# Editing a minibinder against a bacterial PIN domain-containing protein

The target was a bacterial PIN domain-containing protein with this sequence: MPSIFMDRVVIDANIFVPARMNARGAPRAVLRLALERQIVPVFGNALLREYEDVLSRDRLFASAPATRGDIDTLLDALLSVSEWRSIYYLWRPNLPDEGDNHLIELAVAANAEAIITANTKDFARADLVFEGLNVVTAGGYLETRSQS

The starting binder was a minibinder of 67 residues: MTIFEYFAAKSPGFRDALERKLRHYRETGSLEGLEPRREDFPEFTDEEWDFFPRWLPRPVRYAAALQ

A model of the two together, with the target as the first chain:
Amino acid sequence: MPSIFMDRVVIDANIFVPARMNARGAPRAVLRLALERQIVPVFGNALLREYEDVLSRDRLFASAPATRGDIDTLLDALLSVSEWRSIYYLWRPNLPDEGDNHLIELAVAANAEAIITANTKDFARADLVFEGLNVVTAGGYLETRSQS
Amino acid sequence: MTIFEYFAAKSPGFRDALERKLRHYRETGSLEGLEPRREDFPEFTDEEWDFFPRWLPRPVRYAAALQ
């Protein structure tokens, strides 16, 4: 089936750091799809703040200042191909970890096909179900996409 | 629409803000300074304004890196 619509996806910050550190891993392949404009990443205020917060942590860059510059370059590129959404409604309470609720809220606002995250278990315990929204690992997303 | 396209269509002042910041960055090496002012973007919602100044340095740095 030829598709004239690209997937919209919410890419959790915990995918982004491993994507830089492992050029051959599933997280890097997901970012490559986005940078090649084969999927559409979506951002909102909370997600960008989370990326900024994660990337500001000194432990991630303790060994090399140049690594921080490289990660900023990758984020700049990712944002250059991303869409933005306002969040009109908060779906809370919902997840056991309130800090993850914003990912579902963004995905719903964007009508995203997937949230791509390293931590799918926290999303399995949601109080609310949103039909058509898949929460998957980077590897899981790639496997599903290749079978389509 | 990309984030860039969204804000470019939203505000007539966007291109000027981007170009001024890019020139400043190229001349000084700093992404600090020449911050956009709220009063220059009356068409932005408060949510858009919470995002825009934090995001704007990214396309500036990205554009500079393409040279």

Every structure and binding outcome here came from prediction, and none was measured.

Step 1. Benchmarked against the starting design, our first incumbent, the variant with R61Y and Y62L ranked far lower for predicted binding. In the binder's third helix, Arg61 had formed a salt bridge with target Asp76, and Tyr62 had rested against target Asp76, Ala77 and Ser80. Neither replacement kept a steady contact. A few contacts shifted elsewhere, but the likeliest cost was the release of this end of the helix.

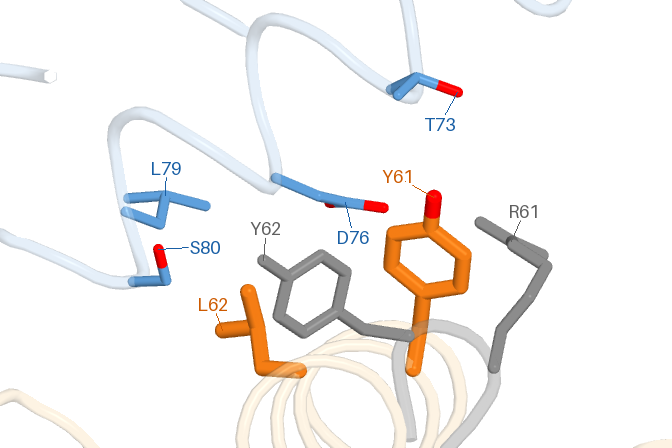
R61Y and Y62L near target Thr73, Asp76, Leu79 and Ser80, with the old binder laid onto the new pose, old side chains gray, new ones orange and target residues blue. Only one of the repeated predictions is pictured each time, with dashes for its possible hydrogen bonds; the description keeps to bonds found in a majority of the models.

Step 2. The sequence containing E48D and R54K was predicted to bind much more loosely. On the third helix, binder Glu48 had lain against target Trp84, while binder Arg54 had paired with target Glu52. Both edits preserved charge and shortened the side chain, so reach may have mattered, though the variant had no reliable placement in which to check that.

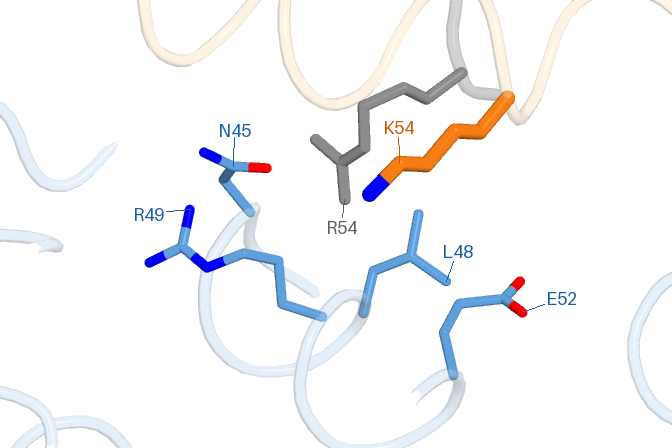
R54K beside target Asn45, Leu48, Arg49 and Glu52.

Step 3. Y6H and D50E, when compared with the incumbent, produced tighter predicted binding. His6, in the binder's first helix, leaned on target Trp84 as the tyrosine had. Glu50, in its third, kept the hydrogen bond to target Asn45 and the salt bridge to target Arg49, and added some packing against Asn45. That may have helped, but the effects of the two edits could not be separated. Both were carried forward.

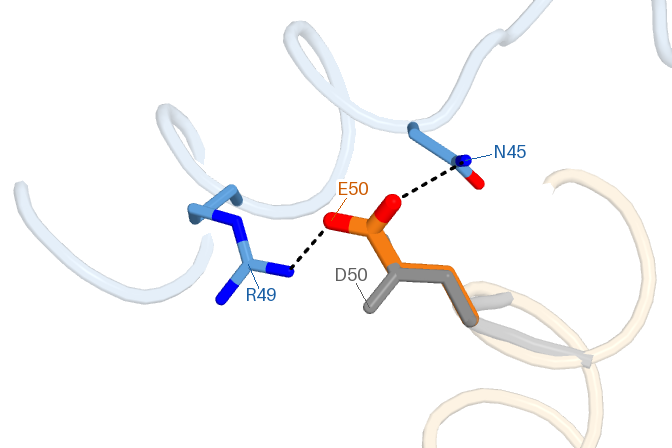
D50E with target Asn45 and Arg49.

Step 4. When F51S, R58Y and R61L were applied, the hold on the target was expected to weaken sharply. Binder Phe51 had nestled among target Gly44, Asn45, Leu48 and Trp84, and both arginines had made salt bridges in the acidic patch of target Asp72 and Asp76. No convincing complex emerged. Removing a large ring and two positive charges from one helix plausibly cost too much at once.

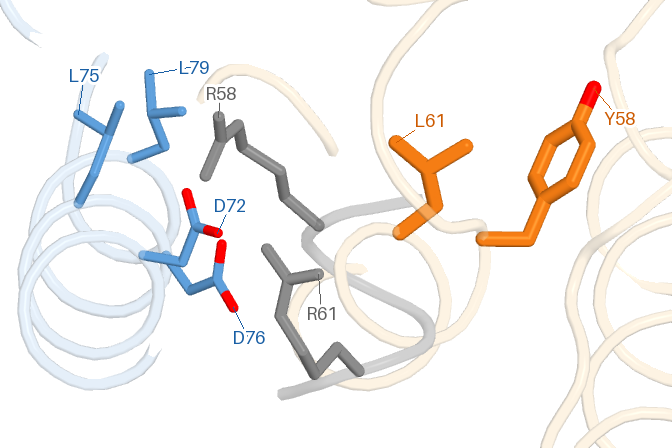
R58Y and R61L, laid onto the earlier design's pose, by target Asp72, Leu75, Asp76 and Leu79.

Step 5. Modelled binding after E50D and Y62F was about on par with that of the incumbent, which stayed in place. Binder Asp50 made the same contacts with target Asn45 and Arg49 as the glutamate had, suggesting that either acid could serve. Binder Phe62, lacking the tyrosine's hydroxyl, still met target Ser80 but no longer Asp76 or Ala77.

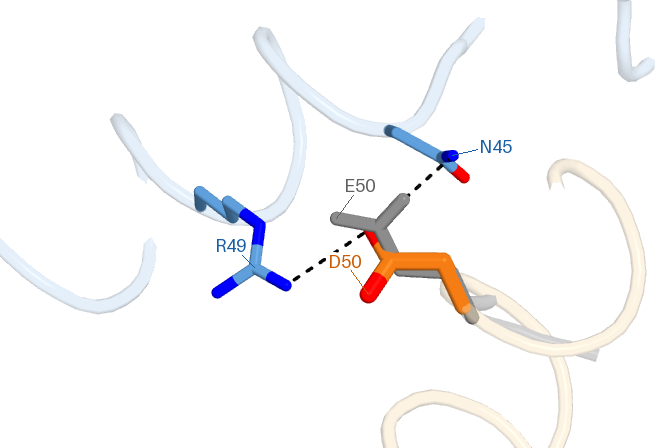
E50D next to target Asn45 and Arg49.

Step 6. The predicted outcome for T2L, R58Y and Y62F, against the incumbent, was a gain. Leu2, in the binder's opening loop, settled on target Val81, where the threonine had only grazed the surface. Binder Tyr58 gave up the salt bridges to target Asp72 and Asp76, but kept the packing on Leu75, Asp76 and Leu79, reached Leu48 and hydrogen-bonded to Glu52. A ring with a polar tip seemed well suited to leucines bordered by an acid. Binder Phe62 kept the tyrosine's contacts, and binder Arg54 no longer sat close to the like charge of target Arg49. All three edits entered the incumbent together.

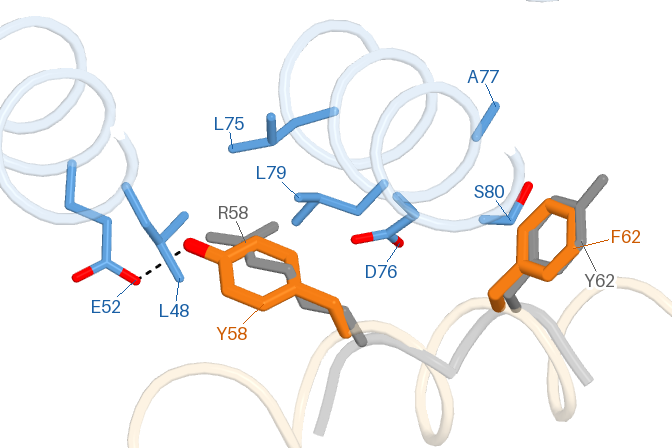
R58Y and Y62F among target Leu48, Glu52, Leu75, Asp76, Ala77, Leu79 and Ser80.

Step 7. Set against the incumbent, the variant with W55Y and Y58R ranked far lower for computed binding. Binder Arg58 recovered its salt bridges but lost target Leu48 and Glu52, and binder Arg54 again lay near target Arg49. A turn away on the helix, binder Trp55 had brushed target Leu48 and Leu79, whereas Tyr55 made no lasting contact. This supported tyrosine at position 58, although losing the tryptophan could also have hurt.

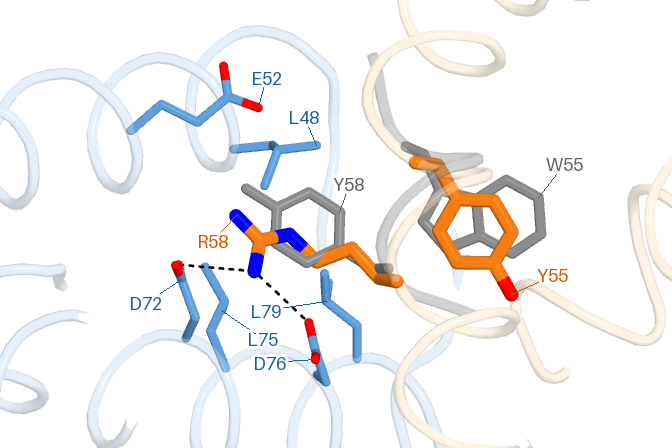
W55Y and Y58R with target Leu48, Glu52, Asp72, Leu75, Asp76 and Leu79.

Step 8. The sequence containing E48G and F51Y was modelled as binding far more loosely. Binder Glu48 and Phe51 had both touched target Trp84, and the variant's position on the target was uncertain. Glycine removed a side chain and may have loosened the helix, while the added hydroxyl at position 51 may have crowded a snug site.

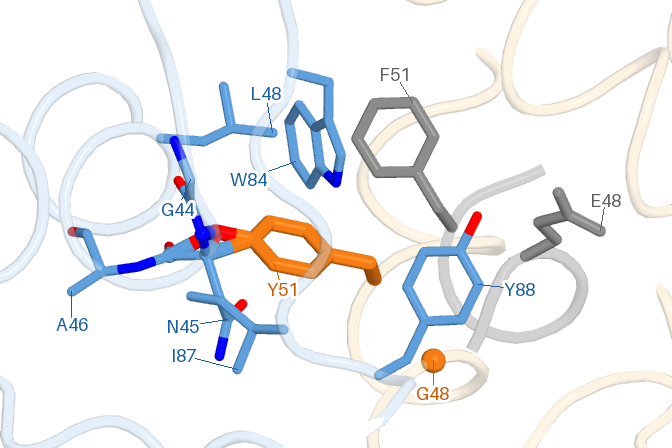
E48G and F51Y near target Gly44, Asn45, Leu48 and Trp84, among others.

Step 9. M1H and E47I, compared with the incumbent, produced much looser predicted binding. Binder Met1 had used only its backbone to bond with target Glu83. Binder Glu47, on the third helix, had lain across target Trp84 and Ser86 and hydrogen-bonded to the backbone of Ile87. An isoleucine side chain could not supply that bond, which offered a possible explanation, though no dependable structure of the complex resulted.

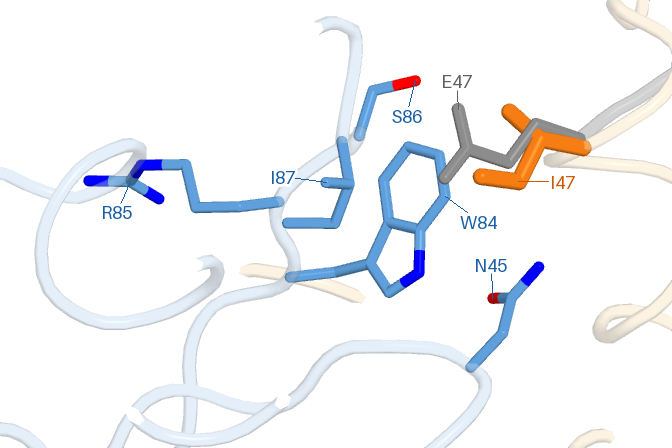
E47I, laid onto the earlier design's pose, by target Asn45, Trp84, Arg85, Ser86 and Ile87.

Step 10. With L2E and E47S applied, binding was expected to weaken greatly. Binder Glu2 stayed on target Val81 and gained a salt bridge to target Arg37, but the short Ser47 only skimmed target Trp84 and Ser86 and lost the glutamate's hydrogen bonds. The binder shifted, and its Phe62 left target Ser80. The new charge pair apparently could not offset those losses.

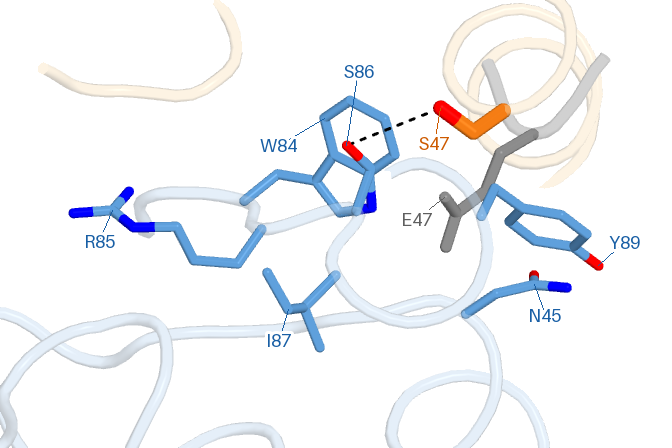
E47S with target Asn45, Trp84, Arg85, Ser86, Ile87 and Tyr89.

Step 11. Predicted binding after E50A, F51H and F62L was far worse than the incumbent's. Alanine could not reproduce the bonds from binder Glu50 to target Asn45 and Arg49. Histidine put a more polar ring where binder Phe51 had met target Leu48 and Trp84, and leucine removed the ring lying over target Ala77 and Ser80. With no trustworthy placement, any of the three could have been responsible.

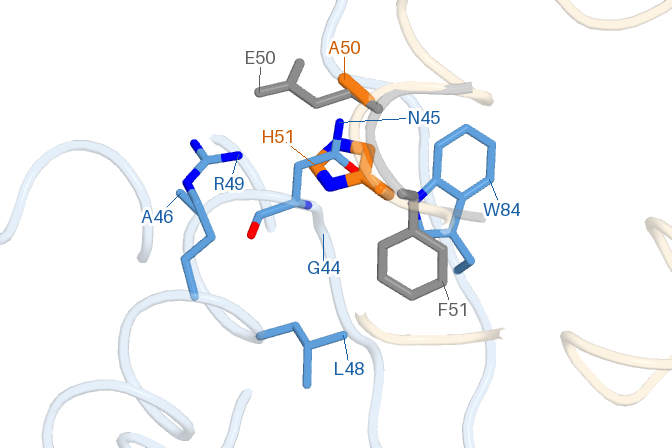
E50A and F51H, laid onto the earlier design's pose, near target Gly44, Asn45, Ala46, Leu48, Arg49 and Trp84.

Step 12. The computed outcome for L18F and E50D, with the incumbent as the point of comparison, was a gain. Position 18, in the binder's second helix, had no stable contact with the target before or after, and binder Asp50 kept the bonds to target Asn45 and Arg49. The contacts therefore did not explain the result. Phe18 may have improved the binder's own packing, but that was conjecture. Both edits were kept.

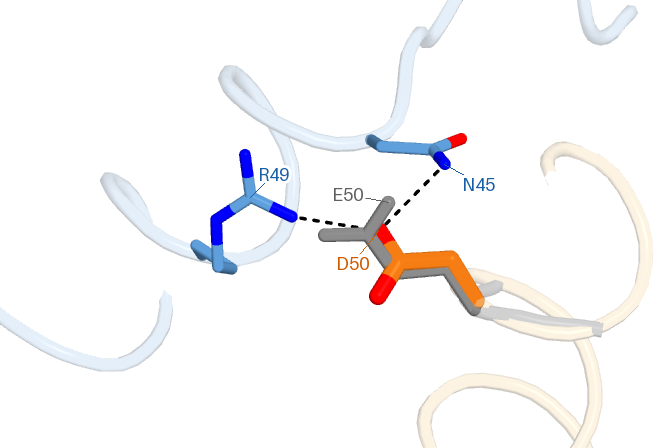
E50D alongside target Asn45 and Arg49.

Step 13. Benchmarked against that new incumbent, the M1G and H6R variant ranked much lower for predicted binding. Binder Gly1 lost the backbone hydrogen bond to target Glu83. Binder Arg6 stayed on target Trp84 and even bonded to its backbone, but brought a positive charge close to target Arg85. Binder Glu47 also lost its backbone bond to target Asn45. Repulsion and a floppier chain end were both plausible causes.

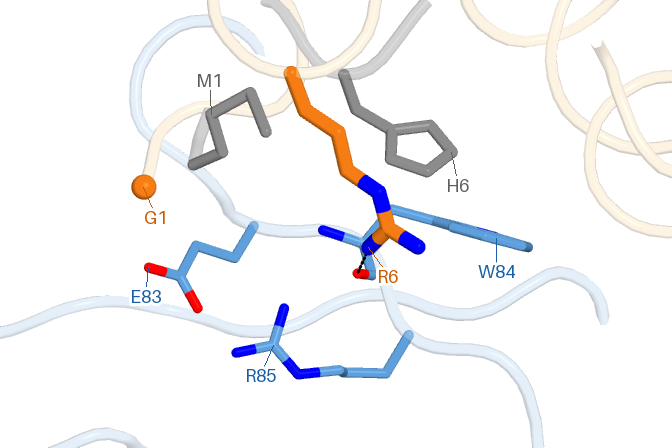
M1G and H6R beside target Glu83, Trp84 and Arg85.

Step 14. The sequence containing L2I and Y58K was predicted to bind far more loosely. Binder Leu2 had touched target Val81, and binder Tyr58 had covered target Leu48, Leu75 and Leu79 while bonding to Glu52. The variant could not be placed with confidence. A flexible, charged lysine was probably a poor substitute for that ring, though the isoleucine's different branching may have contributed.

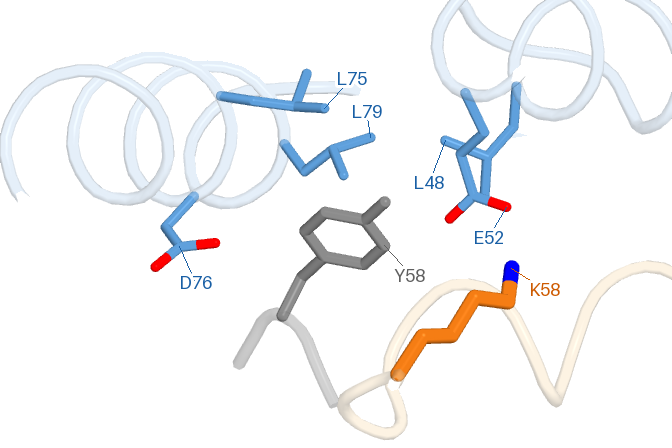
Y58K, laid onto the earlier design's pose, among target Leu48, Glu52, Leu75, Asp76 and Leu79.

Step 15. E32D and F44Y, compared with the incumbent, produced roughly equivalent predicted binding. Both were conservative edits in binder loops, and neither position engaged the target steadily before or after, which fitted the neutral result. Neither edit was carried forward.

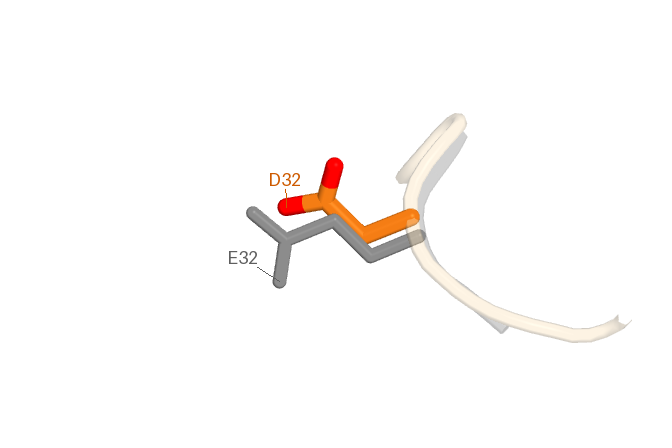
E32D, with no target residue close enough to be drawn.

Step 16. When E47H and R61Q were applied, the grip on the target was expected to weaken severely. One edit replaced the acid that had reached the backbone of target Ile87, and the other removed the charge that had paired with target Asp76. No clear binding arrangement emerged, perhaps because polar anchors at both ends of the third helix's contact surface changed together.

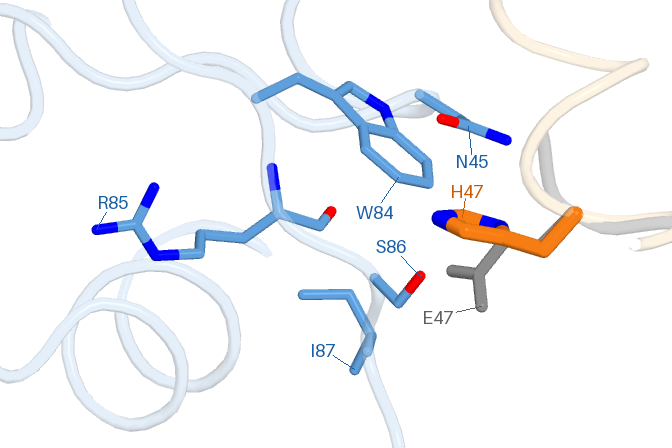
E47H, laid onto the earlier design's pose, near target Asn45, Trp84, Arg85, Ser86 and Ile87.

Step 17. Modelled binding after L2Y, E47D and F51H was much worse than the incumbent's. The binder moved: its Tyr2 met target Pro93 instead of Val81, its His51 lay on target Tyr88 and Tyr89, and its Asp47 scarcely reached Tyr88. Binder Asp50 also lost its hydrogen bond to target Asn45. A shorter acid and a more polar ring may have been unable to hold the original site, though the bulkier Tyr2 could have played a part.

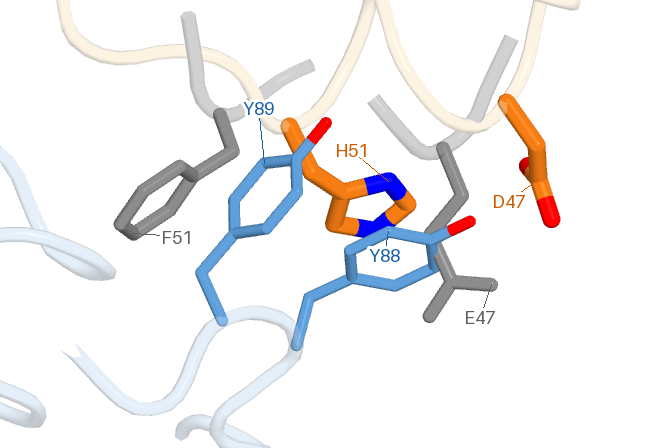
E47D and F51H by target Tyr88 and Tyr89, with the old binder laid onto the new pose.

Step 18. The predicted outcome for H6F, E48V and Y58K, relative to the incumbent, was a large loss. Binder His6 and Glu48 had both lain against target Trp84, and lysine again replaced the ring that had covered the target's leucines. Valine, a weak helix former, may have added to the cost, but the modelled complex was too uncertain to show any new contacts.

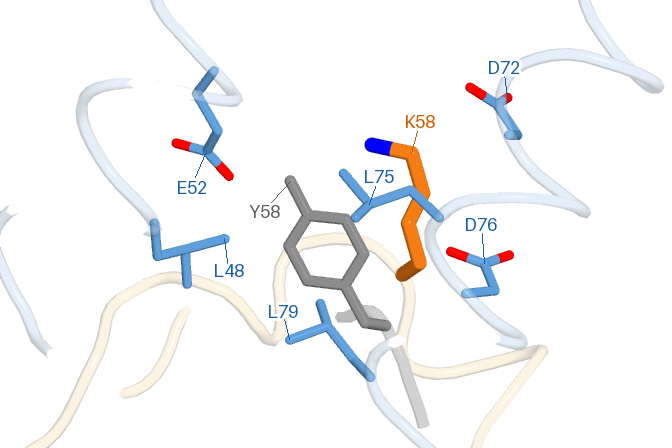
Y58K, laid onto the earlier design's pose, with target Leu48, Glu52, Asp72, Leu75, Asp76 and Leu79.

The best design overall was the incumbent from step 12: MLIFEHFAAKSPGFRDAFERKLRHYRETGSLEGLEPRREDFPEFTDEEWDFFPRWLPYPVRFAAALQ

It differed from the start by T2L, Y6H, L18F, R58Y and Y62F, position 50 having returned to aspartate. Its predicted binding was far better than the starting design's, and its interface was modelled with confidence.

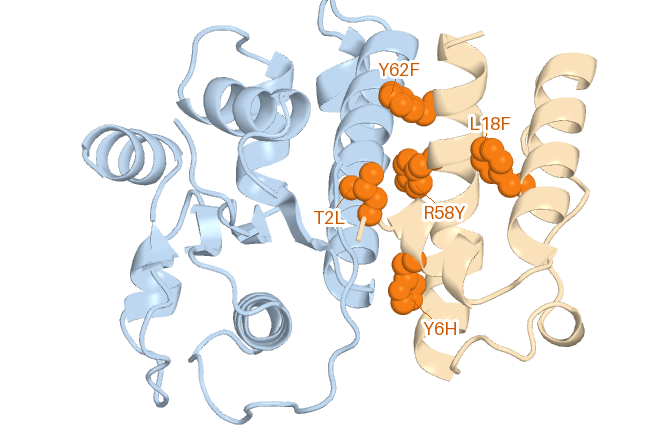
The whole final complex, with the target pale blue, the binder pale orange and the side chains that differ from the start as orange spheres.

So what did this target want from a binder? The predictions favored a third helix with aromatic rings on the target's nonpolar patches. Binder Phe51 sat by target Leu48 and Trp84, binder Tyr58 spanned the target's leucines and bonded to its Glu52, and phenylalanine or tyrosine at binder position 62 lay over target Ser80.

Around those rings, they favored polar side chains with suitable reach and charge. Binder Glu47 bonded to the backbone of target Ile87, and binder Glu48 rested on target Trp84. Either acid at binder position 50 served target Asn45 and Arg49, while binder Arg54 and Arg61 paired with target Glu52 and Asp76, respectively. At the start of the binder, the favored arrangement had backbone bonds from Met1 and Ile3 to target Glu83 and Ser82, Leu2 on target Val81, and a ring such as His6 on target Trp84.

The predictions disfavored every variant that replaced binder Glu47, Glu48, Phe51 or Arg61, even conservatively. They also went against variants with lysine at binder position 54 or 58, leucine at 62, or arginine at 6 beside target Arg85. Because the edits always came in groups, these were inferences, firmest at Glu47 and Phe51, where several different replacements each accompanied a large predicted loss.